The target was a chemotaxis protein from Alphaproteobacteria.

Target sequence: MTLTPQTATNRIIRELCESETELDRTLARSASLLATIAQSRVDAGASFADGQVAIMRLVRSISSLTDARADLARTHGELRRIGEERADVILPHESTGSLEAIDSDLAAQAA

Starting binder: SSEERKEAIKEIIEEIKEALKKFQKNGNDPGIADKILELLAALINYGASAEILTKKIKLILKVF

Computed backbone of the complex, before any changes:
Amino acid sequence: MTLTPQTATNRIIRELCESETELDRTLARSASLLATIAQSRVDAGASFADGQVAIMRLVRSISSLTDARADLARTHGELRRIGEERADVILPHESTGSLEAIDSDLAAQAA
Amino acid sequence: SSEERKEAIKEIIEEIKEALKKFQKNGNDPGIADKILELLAALINYGASAEILTKKIKLILKVF
Repeated sequence: MTLTPQTATNRIIRELCESETELDRTLARSASLLATIAQSRVDAGASFADGQVAIMRLVRSISSLTDARADLARTHGELRRIGEERADVILPHESTGSLEAIDSDLAAQAA
Repeated sequence: SSEERKEAIKEIIEEIKEALKKFQKNGNDPGIADKILELLAALINYGASAEILTKKIKLILKVF
């Protein structure tokens, strides 16, 4: 049986983990770009208005990526729980699971 | 370590809060604005959760 429930579950979770990694890589690149733009403005002695529309668009893009990453992590948690219950396997947790609980407390403070 | 990363994130969150307050008081100072953007990039690089990033980004978008 080449496509057992266990095999299908493991493949799904592997693809989820790969997707999480891709989003994290994109976020890191976007953060690097944001820092580069900010440093370039400092170096040029630019005013606040110089490039601000582009910066705000980039910050909004990062916001969208973080929202997508959060939903992907929730998808991972749900499918992990389903797979562990139905396929009797132990699956990798989403990459931010342990920090998410502590980060929720920090996020409440940050508001 | 995991504890050091958590403390760094916590400190960055506090620095963003303070910088946003100064930015609002100092008439859109570009130096403060650029510092806020660098702190956001650091928060991402330290691996802050999407929940933290979303809240800070929303606050930055509101203030800017």

All structures and binding effects here were predicted from computer models of the interface, not measured.

With Ala50Lys/Glu51Asp, the binder was predicted to bind far less avidly. On the binder's third helix, Ala50 had rested against target Thr66 and Ala70, while Glu51 hydrogen-bonded to target Ser104. Lysine may have been too long for its site, but the candidate had no reliable docked structure, so neither swap could be singled out. The starting design remained the incumbent.

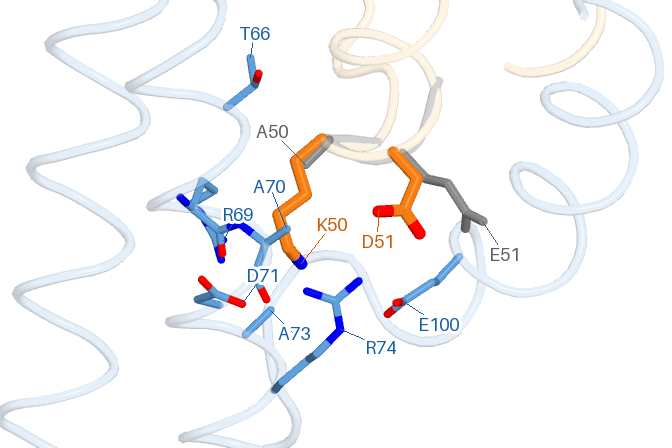
Ala50Lys/Glu51Asp overlaid on the earlier pose near target Thr66, Ala70 and Glu100, with old side chains gray, new ones orange and target residues blue. Only one of the repeated predictions is pictured each time, with dashes for its possible hydrogen bonds; the text goes by what most predictions agree on, which may be fewer bonds.

Glu38Leu, when placed in the incumbent, shifted predicted binding very favorably. The glutamate, on the second helix, had only grazed target Ala38 and Gln39, whereas leucine packed against target Ala35 and Ala38. A nonpolar side chain presumably suited these methyl groups better than a charge did. Although some binder contacts with target Ile102, Asp103 and Leu106 lapsed, the candidate became the incumbent.

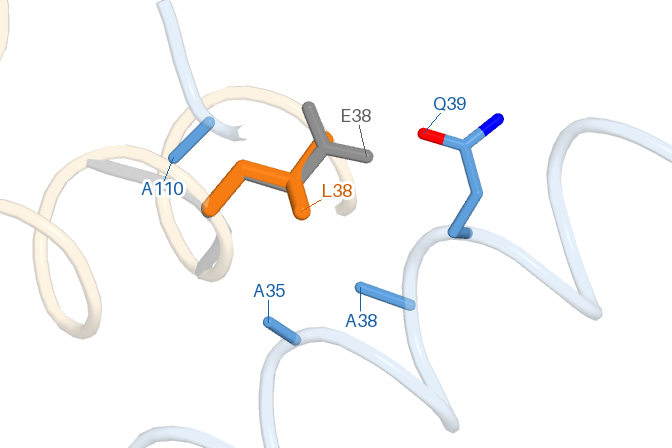
Glu38Leu beside target Ala35, Ala38 and Gln39, with the old binder overlaid on the new pose.

Owing to Ser49Pro/Ala50Thr, the modelled complex strengthened. Ser49, in the loop before the third helix, had lacked a stable partner, but proline laid its nonpolar ring against target Leu99 and Ile102. Thr50 kept alanine's contacts with target Arg69 and Ala70 and added Thr66. Either swap could have helped, and both were carried forward.

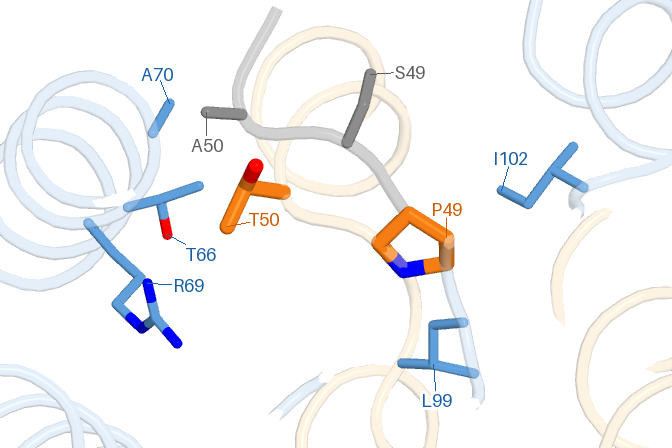
Ser49Pro/Ala50Thr with target Thr66, Arg69, Ala70, Leu99 and Ile102.

When Arg5Lys/Asn28Leu/Leu38Tyr was applied, predicted binding weakened sharply. Lys5, on the first helix, lost most of arginine's contact with target Leu99, while Leu28 met target Phe48 as asparagine had. Tyr38 still reached target Ala35 but no longer Ala38, suggesting that its broad ring fitted less well than leucine. The incumbent stayed.

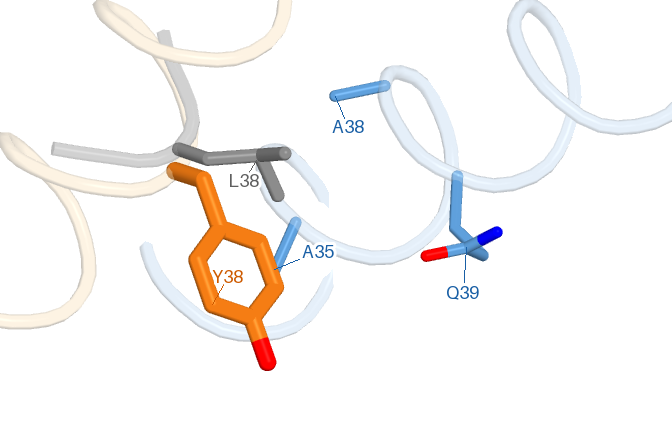
Leu38Tyr near target Ala35, Ala38 and Gln39.

Lys10Phe/Ile52Leu/Leu53Thr greatly weakened predicted affinity and was dropped. Binder Lys10 and Ile52 had both leaned on target Leu106, with Lys10 also making a backbone hydrogen bond to target Gln109, and Leu53 had covered target Thr66. Reshaping all three may have spoiled the fit, but no dependable pose emerged to show how.

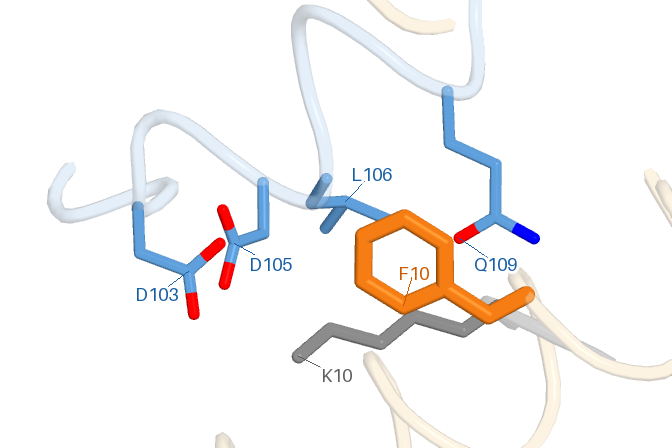
Lys10Phe overlaid on the earlier pose near target Asp103, Leu106 and Gln109.

With Leu53Glu/Lys55Phe/Leu61Gln, the binder was expected to bind much less avidly. Along the third helix, Leu53 had contacted target Thr66, Lys55 had skimmed the target's C-terminus, and Leu61 had lain against target Met56, Val59 and Arg60. The candidate could not be docked with confidence and was discarded. Like the previous one, it put a polar residue at binder position 53, hinting at a need for nonpolar bulk there.

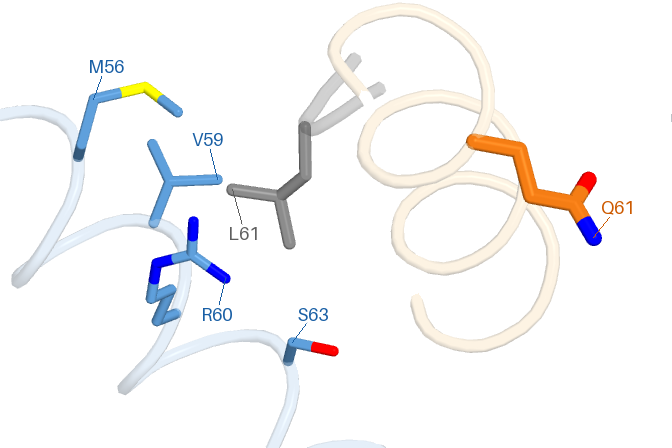
Leu61Gln overlaid on the earlier pose near target Met56, Val59 and Arg60.

Tyr46Ala/Thr54Ser/Leu61Gln shifted predicted binding favorably and entered the incumbent. Binder position 46 had no lasting target contact before or after, Ser54 lost threonine's hydrogen bond to target Asp67, and Gln61 retained target Met56 and Val59 but not Arg60. These contacts did not explain the gain. Gln61 was evidently tolerable, however, which cast suspicion on the other two swaps in the preceding candidate.

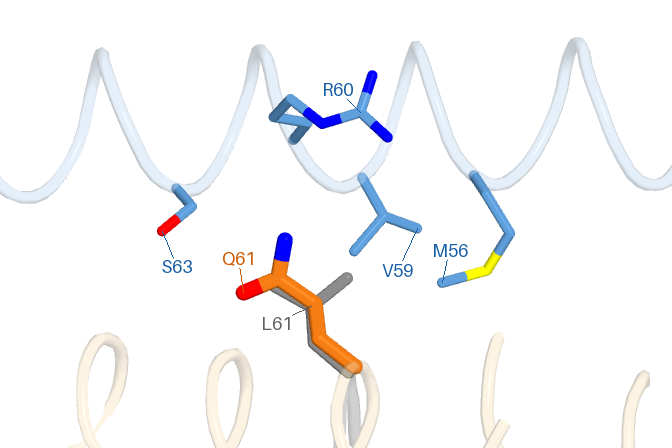
Leu61Gln with target Met56, Val59, Arg60 and Ser63.

Owing to Asp34Leu/Leu38Glu/Gln61Lys, the modelled complex weakened greatly. On the binder's second helix, Leu34 could not keep aspartate's salt bridge to target Arg41, and Glu38 gave up leucine's packing on target Ala35 and Ala38. Binder Leu37, Leu40 and Ala41 also lost contacts, while Lys61 kept glutamine's partners. Undoing the favorable leucine at 38 probably contributed, leaving the salt bridge's own worth uncertain. The incumbent was retained.

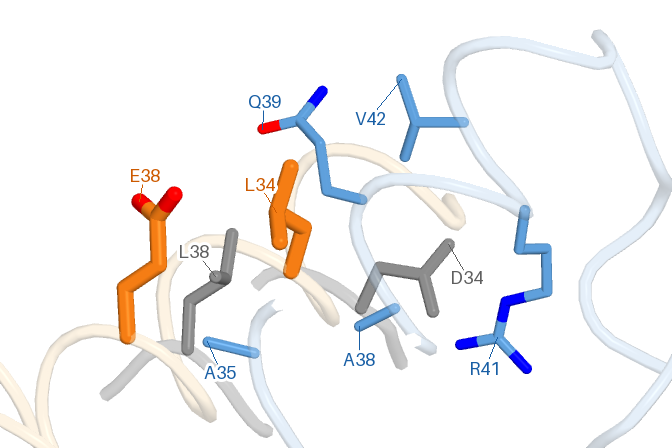
Asp34Leu/Leu38Glu near target Ala35, Ala38, Arg41 and Val42.

When Lys17Ala/Ala33Gly/Ile57Val was applied, predicted binding weakened. Each swap shortened a binder side chain: Ala17 lost the hydrogen bond to the backbone of target Gln109, Gly33 scarcely reached target Phe48, and Val57 kept target Ser63 but lost Ile62. New contacts elsewhere, including a salt bridge from binder Glu51 to target Arg74, apparently did not compensate. The candidate was set aside.

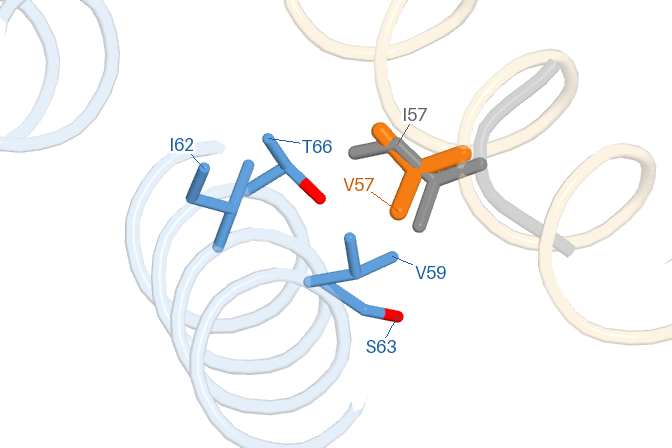
Ile57Val near target Val59, Ile62 and Ser63.

Ile13Lys left predicted affinity about as it was. Isoleucine, on the first helix, had packed against target Gln109, whereas lysine found no regular partner, and the salt bridge from binder Lys6 to target Asp103 also disappeared. These contacts near the target's C-terminus seemed to count for little. The incumbent kept Ile13.

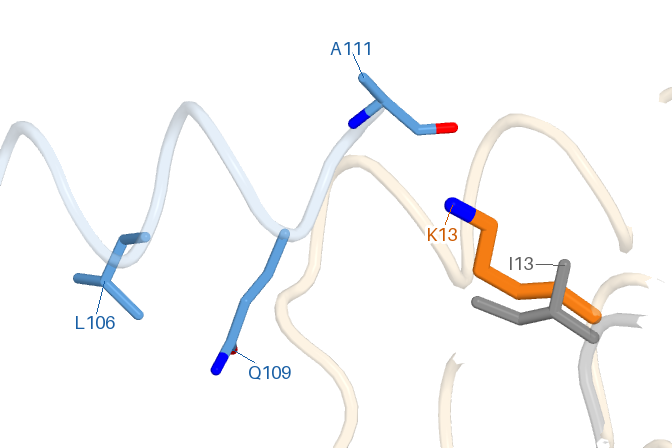
Ile13Lys near target Leu106, Gln109 and Ala111.

With Ile9Pro/Leu40Phe/Glu51Asp, the binder was predicted to bind less avidly. Pro9 lost isoleucine's contact with target Leu106 and may have distorted the first helix, since proline lacks the backbone NH that helical hydrogen bonding needs. The shorter Asp51 no longer reached target Leu99. Phe40 kept target Leu34 and added Ile62, but any benefit was outweighed, and none of the swaps was kept.

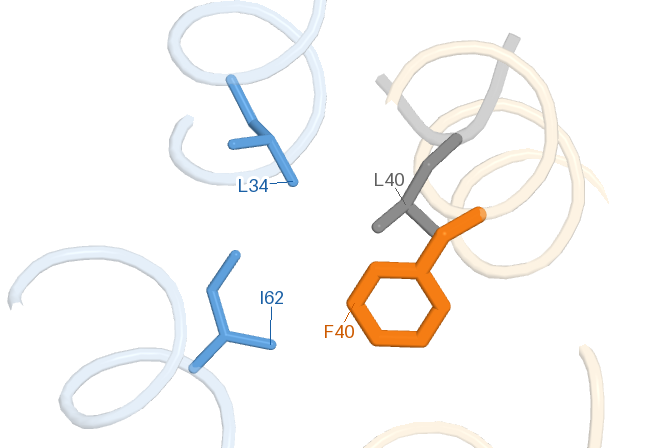
Leu40Phe beside target Leu34 and Ile62.

Asn28Lys/Pro30Ala/Asn45Lys, when placed in the incumbent, shifted predicted binding favorably. Lys28, in the first loop, still lay against target Phe48, and Ala30 kept proline's contacts with target Ser47 and Phe48. Late in the second helix, Asn45 had only brushed target Ala28 and Ala31, whereas the longer lysine hydrogen-bonded to target Ser32. That bond was a plausible but unproven source of the gain. All three swaps were carried forward.

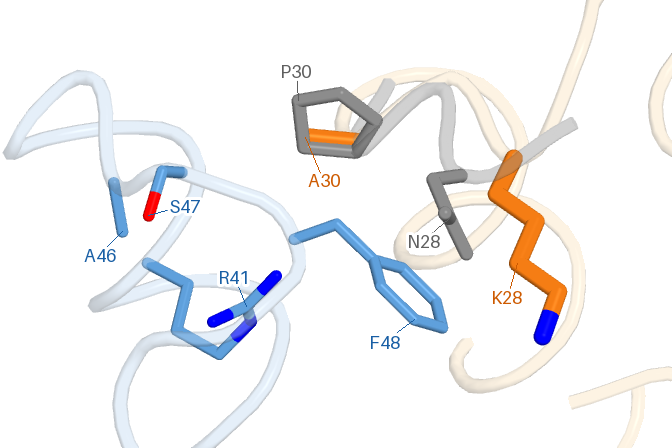
Asn28Lys/Pro30Ala near target Arg41, Ser47 and Phe48.

Owing to Ala30Glu, the modelled complex weakened. Alanine, at the start of the second helix, had nestled against target Ser47 and Phe48, but glutamate made only glancing contact with target Ala46 and Phe48. Binder Lys28 and Phe64 also lost hold of that phenylalanine. A longer, charged side chain seemed to disturb the cluster around the ring, and Ala30 stayed.

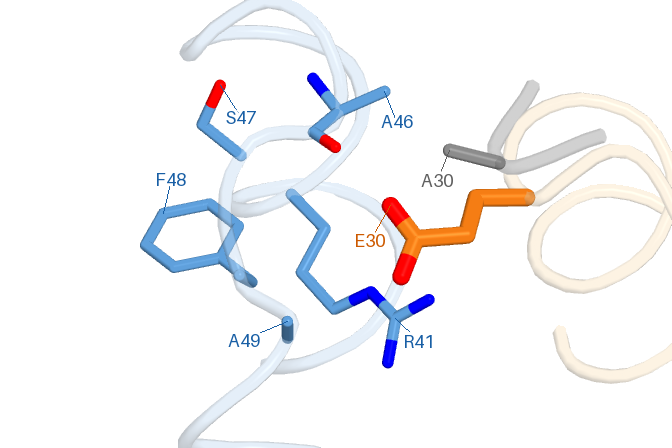
Ala30Glu near target Ala46, Ser47 and Phe48.

When Leu37Ile/Lys45Arg/Phe64Ile was applied, predicted binding fell steeply. Ile37 kept leucine's partners, target Leu34, Ala38 and Ile55, though its branch near the backbone may have fitted less comfortably. Arg45 traded the hydrogen bond to target Ser32 for contact with Ala31. At the binder's C-terminus, Ile64 held target Met56 but lost Phe48. The blame could not be apportioned, and the incumbent stood.

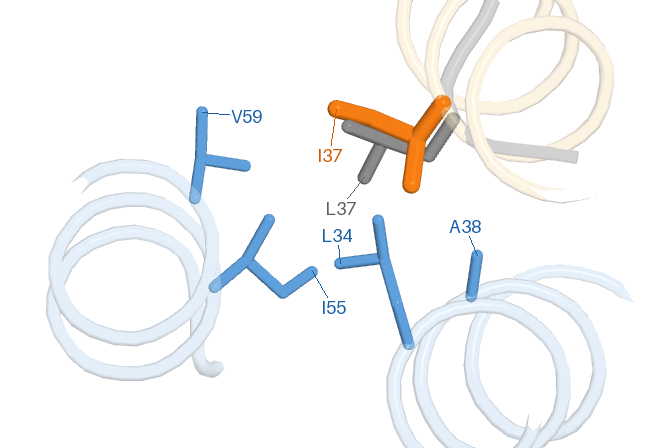
Leu37Ile among target Leu34, Ala38, Ile55 and Val59.

Glu14Gln/Ala30Arg/Phe64Leu weakened predicted affinity and was not kept. Gln14 lost glutamate's hydrogen bond to target Gln109, Arg30 left target Ser47 and Phe48 for the like-charged Arg41, and Leu64 touched only target Met56. Binder Ser54 and Lys58 gained polar contacts with target Asp67, yet reduced coverage of target Phe48 again accompanied a poorer result.

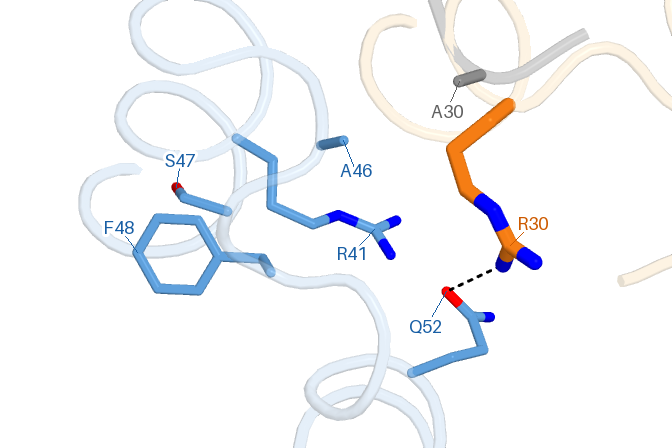
Ala30Arg near target Arg41, Ser47 and Phe48.

With Ile13Leu, the binder was expected to bind much as before. Isoleucine had contacted target Gln109 and Ala110, while leucine only grazed Gln109, and binder Lys17 lost its hydrogen bond to that residue. As with lysine, position 13 appeared forgiving. The incumbent was unchanged.

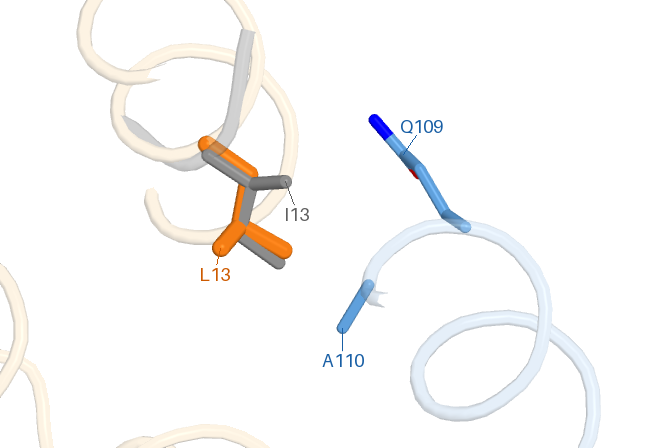
Ile13Leu beside target Gln109 and Ala110.

Arg5Tyr/Glu14Ser/Lys28Val left predicted binding roughly where it was. Arg5 had by then only skimmed target Ser98, and tyrosine found no partner. Ser14 gave up the hydrogen bond to target Gln109, while Val28 preserved the contact with target Phe48. This suggested that the first helix's polar contacts were dispensable, and the incumbent stayed.

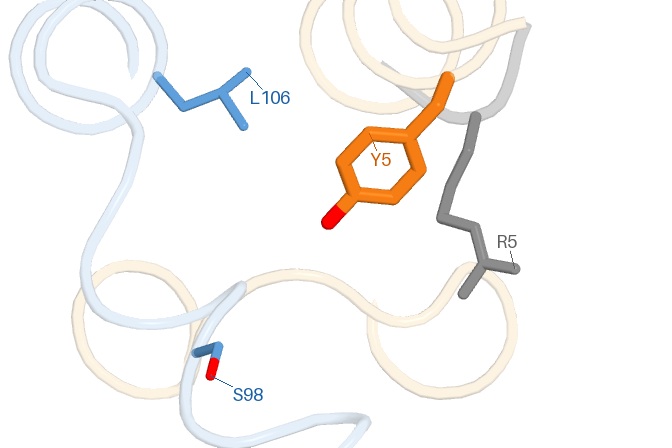
Arg5Tyr near target Ser98 and Leu106.

The best design overall carried Glu38Leu, Ser49Pro/Ala50Thr, Tyr46Ala/Thr54Ser/Leu61Gln and Asn28Lys/Pro30Ala/Asn45Lys. It was predicted to bind far better than the starting design, through a confidently modelled interface.

Final binder: SSEERKEAIKEIIEEIKEALKKFQKNGKDAGIADKILLLLAALIKAGAPTEILSKKIKLIQKVF

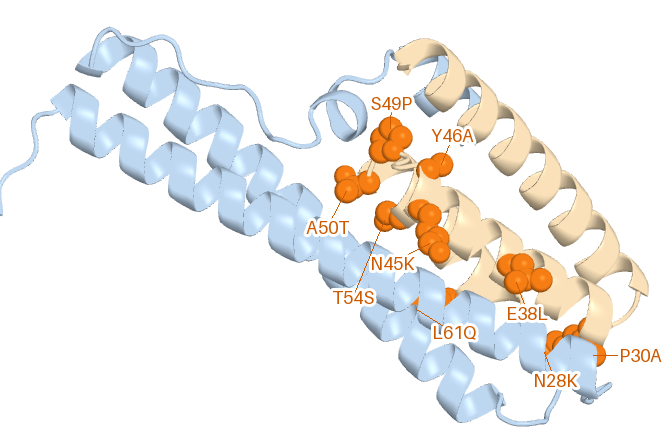
The final complex, with the target pale blue, the binder pale orange and side chains that differ from the start as orange spheres.

The predictions favored a largely nonpolar second helix, with binder Leu37, Leu38, Leu40, Ala41 and Ile44 covering the target surface around Ala31, Leu34, Ala35, Ala38, Ile55 and Ile62. Leucine at 38 was the only gain traced to a single swap. Around target Phe48, they favored compact nonpolar residues at binder 30 and 33 and phenylalanine at 64, while 28 accepted varied side chains.

With less certainty, since these were changed in groups, they favored binder Asp34 facing target Arg41, Lys45 reaching target Ser32, Pro49 against target Leu99 and Ile102, a small residue such as threonine at 50, and nonpolar bulk at 53 and 57. Binder position 61 tolerated glutamine, and 5, 13 and 14 appeared permissive.

The clearest things to avoid were glutamates at binder 38 and 30. The grouped swaps also argued against tyrosine at 38, arginine at 30, lysine at 50, aspartate at 51, polar residues at 53, proline within the first helix, and loss of the aromatic ring at 64.